The target is an acyltransferase from Campylobacterales.

Target sequence: MGEFSHIARNSWLSAFKNTKIEIGTHTRIASNVTMITSNTKSKQDFSKTMERSEGNIMIGDHCWIGVNVYIKEGVTIGNNCIVGANAVVTKNISDNSIVTGVNKIRKKFD

Starting binder sequence: DDDDKLVRVTADDDDTLQVTFWDKKNKKKKTKKVPIPAKASKITIEVDNKGTAIVEFDGNPVPFSVVL

In silico complex, binder last:
């Protein structure tokens, strides 16, 4: 039983200036998870600008983040969440959620 | 370049982080191996408003000048 937080092999966590990535207690980050606090905005004319979007990534306590998950800049994941393997998390996730696929969210206890 | 104003962390199998950051004193990128303490719970990876890389376990910052 994992009593403390883990970050498994080959996970990539990048924090840009004035940002942070915070992982709460008893939270397990599986292999090949990517968290980057900055990204290029997709809605722009790349021939003119390469504007970026930045934001903290916060993961609460007692979470299990599956293998090969991507977490978008600015996302907060609450406590007691499960994020399934290969999920792309683009929206905030409230406590007690199960996330599958591209930001599908349902109540863990409903 | 300014892309070096970030901290990058990759994890090893043995509860060890490889932390790459900009070393202001020597004006170059450095990579340090940072063991995750056996009882660490909360992990914070941050770059402050001055571009300083900060890695904390349970609110305790890691001194990057110390080789473990």
């Amino acid at each position: 039983m994992g009593e403390f937080s883990h970050i498994a092999r080959n996970s990539w966590l990048s924090a840009f200036k004035n940002t942070k990535i915070e992982i709460g207690t008893h939270t397990r980050i599986a292999s090949n998870v990517t968290m980057i606090t900055s990204n290029t905005k997709s809605k722009q004319d790349f021939s003119k600008t390469m504007e970026r979007s930045e934001g903290n990534i916060m993961i609460g306590d007692h979470c299990w983040i599956g293998v090969n998950v991507y977490i978008k800049e600015g996302v907060t994941i609450g406590n007691n969440c499960i994020v399934g393997a290969n999920a792309v998390v683009t929206k905030n996730i409230s406590d007690n959620s199960i996330v599958t696929g591209v930001n599908k969210i349902r109540k863990k206890f409903d | 370049d300014d892309d070096d104003k970030l901290v990058r962390v990759t994890a090893d199998d043995d509860d060890t982080l490889q932390v790459t950051f900009w070393d202001k004193k020597n004006k170059k990128k450095k990579t340090k191996k940072v063991p995750i303490p056996a009882k660490a719970s909360k992990i914070t990876i941050e770059v402050d408003n001055k571009g300083t890389a900060i890695v904390e376990f349970d609110g305790n910052p890691v001194p990057f000048s110390v080789v473990l």

Every structure and every effect on binding described here comes from computation, not from experiment.

## Step 1: position 44

Does Thr44→Ile reduce the binder's predicted affinity for the target?

Prediction: No, it stays about level. The binder's Thr44, on a strand, only grazes target Lys20, Ile21 and Glu22. Isoleucine rests against Glu22, but a charged partner probably offers little reward for a greasy side chain. The starting design remains the reference.

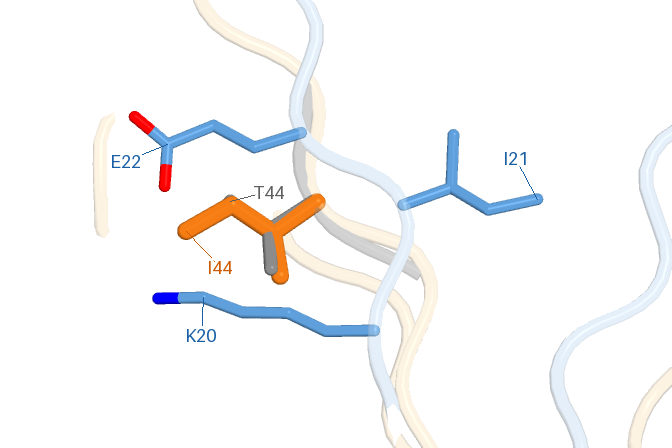
Thr44→Ile beside target Lys20, Ile21 and Glu22, with the old side chain gray, the new one orange and target residues blue. Here and below, any dashes link polar atoms that lie close in one sampled model; some don't hold up in repeat predictions, and the text doesn't count them.

## Step 2: position 43

Does Ile43→Asp make this a weaker binder in the model?

Prediction: Yes, weaker. The binder's Ile43 packs against target Ile7 and pairs its backbone with target Ile23. With aspartate, no reliable pose emerges, plausibly because a charge is costly against a nonpolar surface.

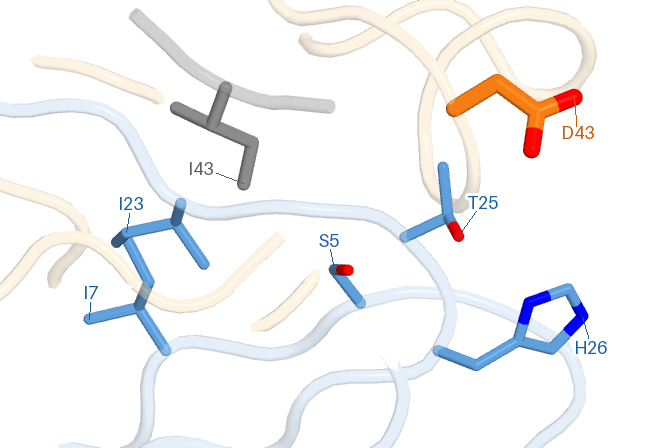
Ile43→Asp laid onto the earlier pose, near target Ser5, Ile7, Ile23, Thr25 and His26.

## Step 3: position 13

Quick check on Asp13→Phe: predicted gain, loss or wash?

Prediction: Wash. The binder's loop residue Asp13 forms a salt bridge with target Arg9, whereas phenylalanine finds no lasting partner. The bridge appears dispensable, but the reference stays.

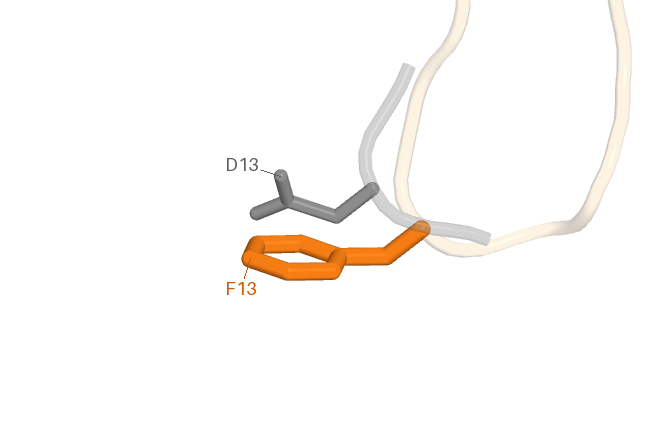
Asp13→Phe with the old binder laid onto the new pose and no target residue near enough to draw.

## Step 4: positions 5 and 45

Does Lys5→Ile + Ile45→Gln lower the computed affinity?

Prediction: Yes, it lowers it. In the reference, binder Lys5 makes a backbone hydrogen bond with target Lys17, while binder Ile45 leans on target Leu13 and pairs with target Ile21. The variant's placement is uncertain. Polar glutamine against leucine is a likely cause, though this step cannot separate the substitutions.

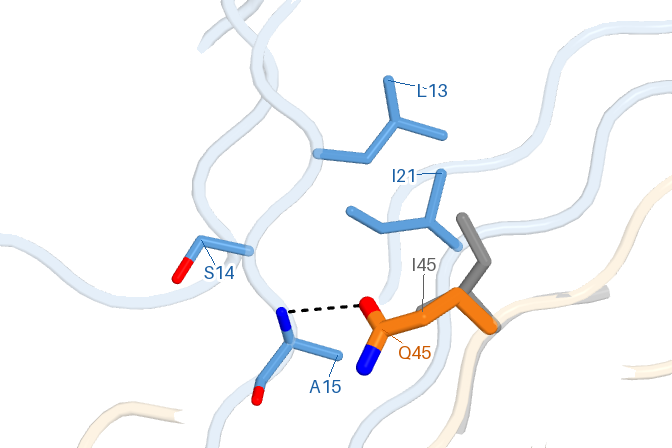
Ile45→Gln near target Leu13, Ser14, Ala15 and Ile21.

## Step 5: positions 48 and 51

Is the binder expected to be weaker with Asp48→Glu + Gly51→Leu?

Prediction: Yes, weaker. Both original binder residues skim target Lys17, and Asp48 also brushes target Asn18. The variant has no dependable pose. Such light contacts do not explain the loss, though replacing glycine could strain the binder's fold.

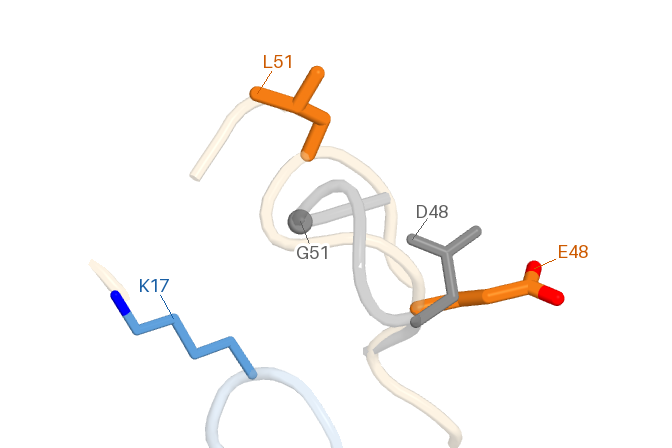
Asp48→Glu + Gly51→Leu near target Lys17.

## Step 6: position 45

Is Ile45→Glu a gain, a loss or a wash in the model?

Prediction: Loss. Glutamate replaces the binder side chain that packs against target Leu13, and the complex can no longer be placed with confidence. Since this substitution stands alone, it supports the idea that position 45 needs a nonpolar residue.

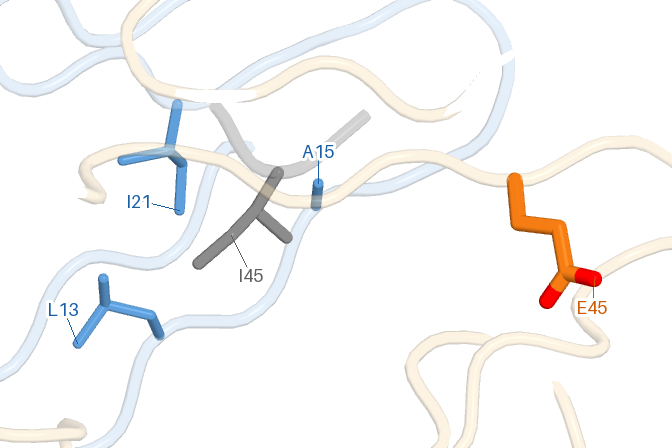
Ile45→Glu laid onto the earlier pose, near target Leu13, Ala15 and Ile21.

## Step 7: positions 40 and 45

Does Ala40→Val + Ile45→Val reduce predicted affinity?

Prediction: No, it leaves it much as is. The binder's loop position 40 goes from light contact to a backbone hydrogen bond with target Ser5. Binder Val45 keeps the pairing with target Ile21 but loses the packing on Leu13. The effects may cancel, and neither substitution is carried forward.

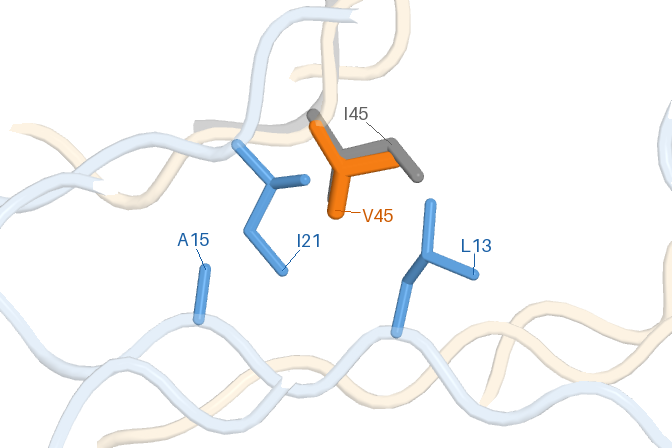
Ile45→Val near target Leu13, Ala15 and Ile21.

## Step 8: position 7

Does Val7→Leu weaken modelled binding?

Prediction: No, it strengthens it. Both residues hold the binder's first strand to target Ala15 by a backbone hydrogen bond. Elsewhere, binder Ile36 now meets target Ile7 and binder Thr44 bonds to target Glu22, while binder Asn49 releases target Asn18. The larger side chain may help indirectly, by adjusting how the binder sits. This design becomes the reference.

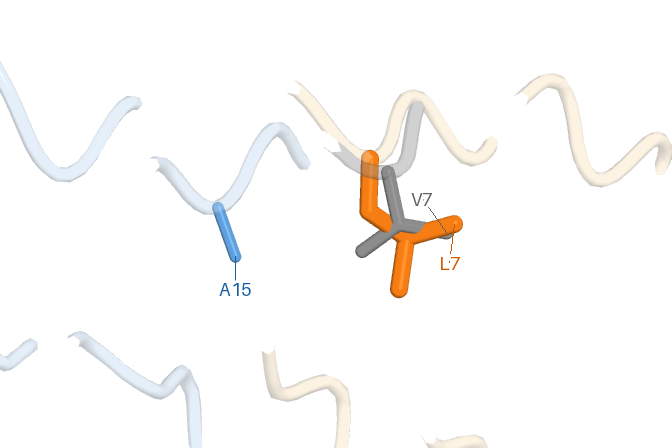
Val7→Leu beside target Ala15.

## Step 9: positions 6 and 45

What is the forecast for Leu6→Ala + Ile45→Gln: gain, loss or wash?

Prediction: Loss. Binder Leu6 lies against target Ser14 and Phe16, and alanine offers much less surface. Glutamine again puts a polar group where the binder meets target Leu13. No convincing pose results, and either substitution could contribute.

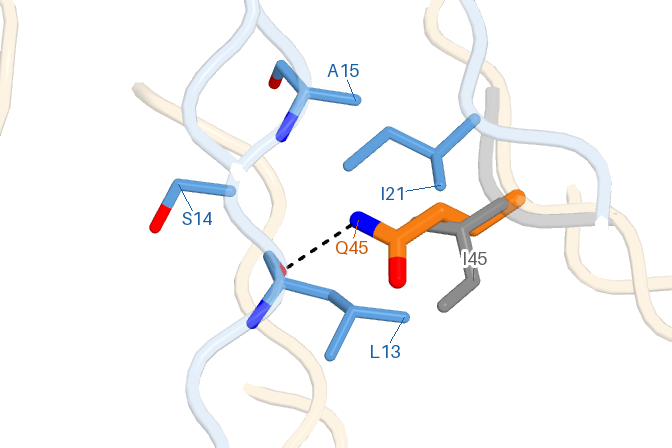
Ile45→Gln with target Leu13, Ser14, Ala15 and Ile21.

## Step 10: positions 38 and 46

Does Ala38→Leu + Glu46→Val reduce the expected affinity?

Prediction: Yes, it reduces it. Binder position 38 stays at the fringe of target Phe4. Binder Val46 still touches target Lys20 but lacks glutamate's complementary charge, and binder Ile36 loses target Ile7. Either change in the interface might matter.

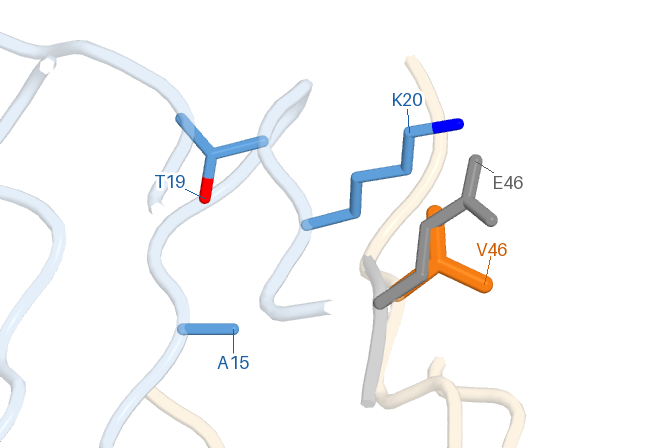
Glu46→Val near target Ala15, Thr19 and Lys20.

## Step 11: position 47

Does Val47→Ile make for a weaker binder, as computed?

Prediction: Yes, weaker. The binder's Val47 nestles against target Ala15, Phe16 and Lys17, with backbone bonds to Asn18 and Thr19. Isoleucine adds just one carbon, yet the pose becomes unreliable, suggesting there is no room to spare.

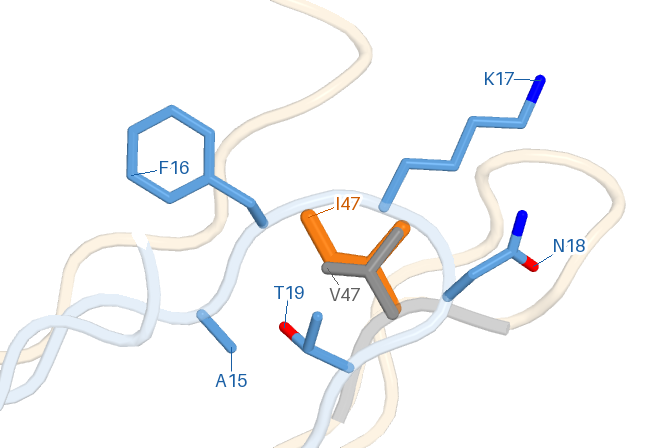
Val47→Ile among target Ala15, Phe16, Lys17, Asn18 and Thr19.

## Step 12: positions 48 and 50

Quick check on Asp48→Val + Lys50→Arg: modelled gain, loss or wash?

Prediction: Loss. In the reference, binder Asp48 pairs its backbone with target Asn18, and binder Lys50 just reaches target Lys17. The variant's position is unresolved. Both pairs that replace Asp48 fare worse, so it may shape the end of this strand, but neither isolates it.

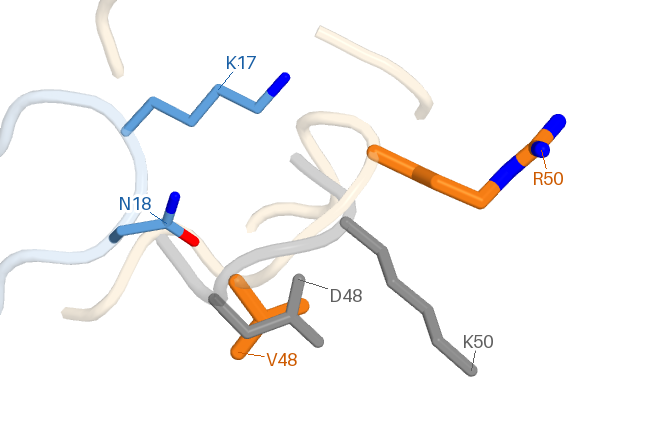
Asp48→Val + Lys50→Arg near target Lys17 and Asn18.

## Step 13: positions 6 and 41

Does Leu6→Glu + Ser41→Lys lower predicted affinity?

Prediction: No, it raises it greatly. Binder Glu6 keeps leucine's packing on target Ser14 and Phe16 and adds a hydrogen bond to Ser14. Binder Lys41 retains serine's contacts with target Ser5 and Thr25 and extends to Glu3 and Phe4. Long side chains with polar tips plausibly suit these mixed surfaces, though the credit cannot be divided. Both enter the reference, despite some contacts lost elsewhere and binder Asp2 approaching the like-charged target Glu54.

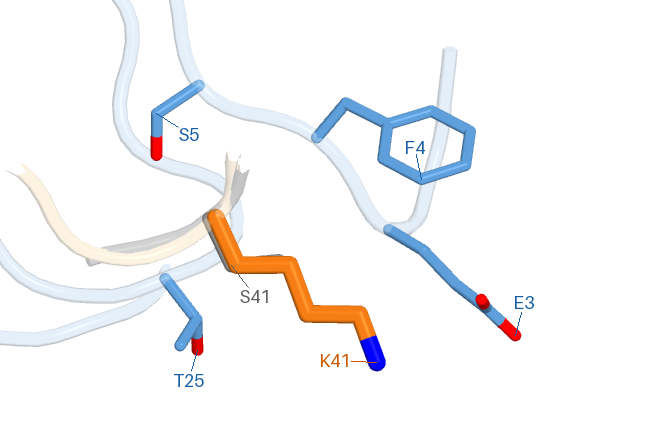
Ser41→Lys near target Glu3, Phe4, Ser5 and Thr25.

## Step 14: position 5

Is the binder predicted to be weaker with Lys5→Ile?

Prediction: No, binding is about unchanged. Binder Ile5 keeps the backbone bond to target Lys17 and adds packing against it, to no clear benefit. The reference stays. This tolerance points toward Gln45 as the trouble in step 4.

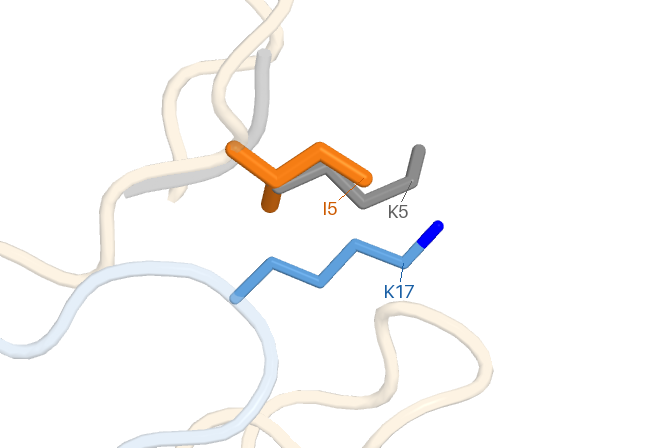
Lys5→Ile beside target Lys17.

## Step 15: positions 2 and 9

Does Asp2→Gly + Val9→Leu compute as a gain, a loss or a wash?

Prediction: Loss. Glycine removes the binder's like-charge contact with target Glu54, and binder Leu9 preserves the backbone pairing with target Leu13. Binder Ile45 gains packing, while binder Asp13 loses some on target Arg9. These contacts give no clear reason for the decline.

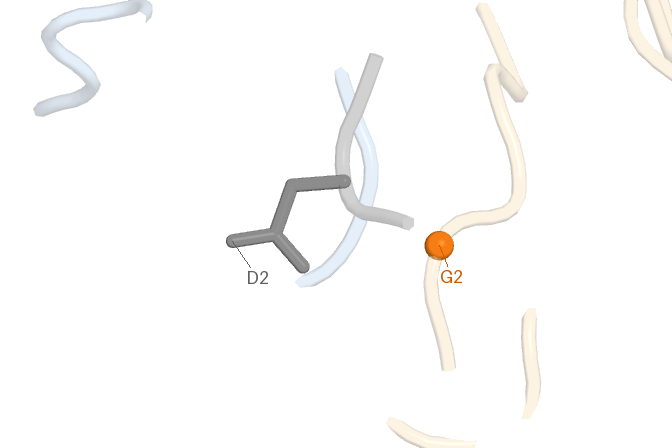
Asp2→Gly with the old binder laid onto the new pose and no target residue within drawing range.

## Step 16: position 7

Does Leu7→Asn reduce the modelled affinity?

Prediction: Yes, sharply. The binder's backbone bond to target Ala15 disappears, leaving asparagine only glancing contact with target Ser14 and Ala15. New polar contacts from binder Asp14 and Asp15 do not compensate. Valine and leucine both keep the pairing, so a nonpolar side chain probably holds this strand in place.

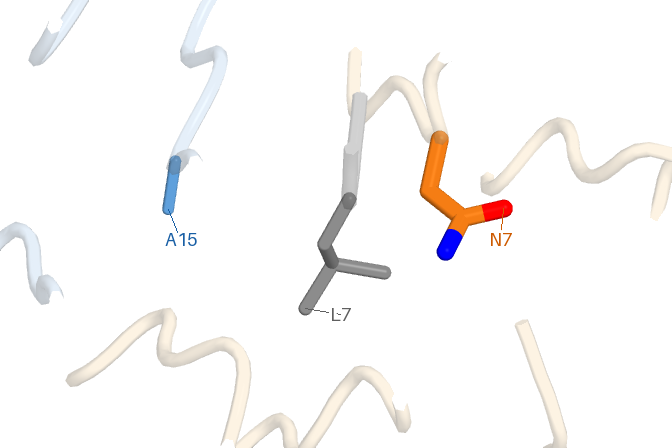
Leu7→Asn beside target Ala15.

## Step 17: positions 8 and 43

Does Arg8→Gln + Ile43→Val weaken predicted binding?

Prediction: Yes, it weakens it. Binder Gln8 still lies against target Trp12, but without the positive charge that can favor an aromatic ring. Binder Val43 keeps its backbone bond to target Ile23 but no longer reaches target Ile7. Either could account for the drop.

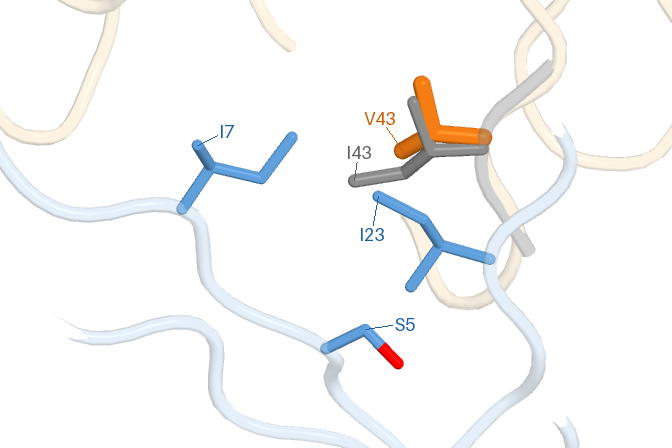
Ile43→Val near target Ser5, Ile7 and Ile23.

## Step 18: position 40

Quick check on Ala40→Val: expected gain, loss or wash?

Prediction: Gain. Binder position 40 bonds to the backbone of target Ser5 both before and after, so local contacts do not explain it. Farther away, binder Asp2 leaves target Glu54 for a salt bridge with target Arg52, which may help. Unlike in step 7, valine arrives alone and on a different reference, and it is kept.

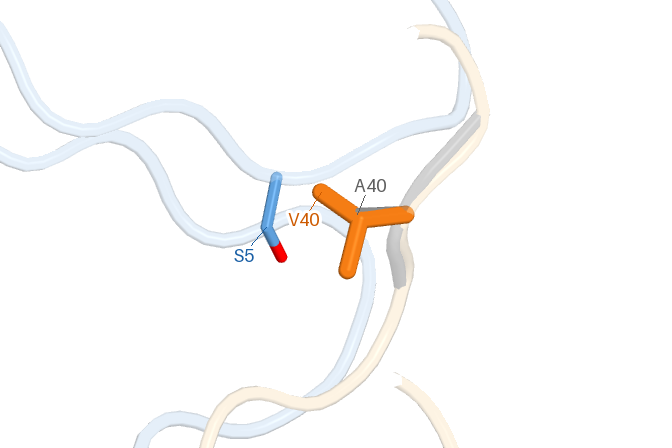
Ala40→Val beside target Ser5.

## What does this target want from a binder?

The best design carries Leu6→Glu + Val7→Leu + Ala40→Val + Ser41→Lys. It is predicted to bind far better than the start, with a confidently modelled interface.

Final binder sequence: DDDDKELRVTADDDDTLQVTFWDKKNKKKKTKKVPIPAKVKKITIEVDNKGTAIVEFDGNPVPFSVVL

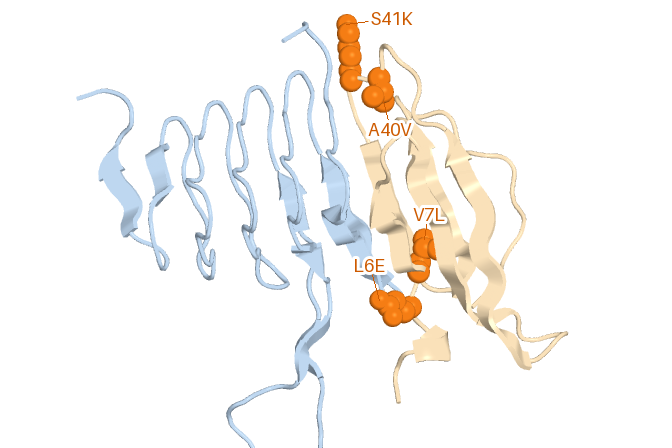
The final complex, with the target pale blue, the binder pale orange and side chains that differ from the start as orange spheres.

The predictions favor two binder strands paired backbone to backbone with the target: positions 7, 9 and 11 along target Asn10 to Ala15, and positions 43, 45 and 47 along target Asn18 to Ile23. They favor well-fitted nonpolar side chains there: leucine at 7, isoleucine at 43 and 45, and valine at 47.

Around this core, they favor valine at binder position 40, and the combination of Glu6 against target Ser14 and Phe16 with Lys41 against target Phe4 and Thr25. Binder Arg8, Glu46 and Asp48 seem worth keeping, though each is changed only in pairs.

Added nonpolar bulk at binder position 5, 13 or 44 brings no clear predicted benefit. The changes to avoid are polar or charged residues at 7, 43 or 45, and a larger side chain at 47.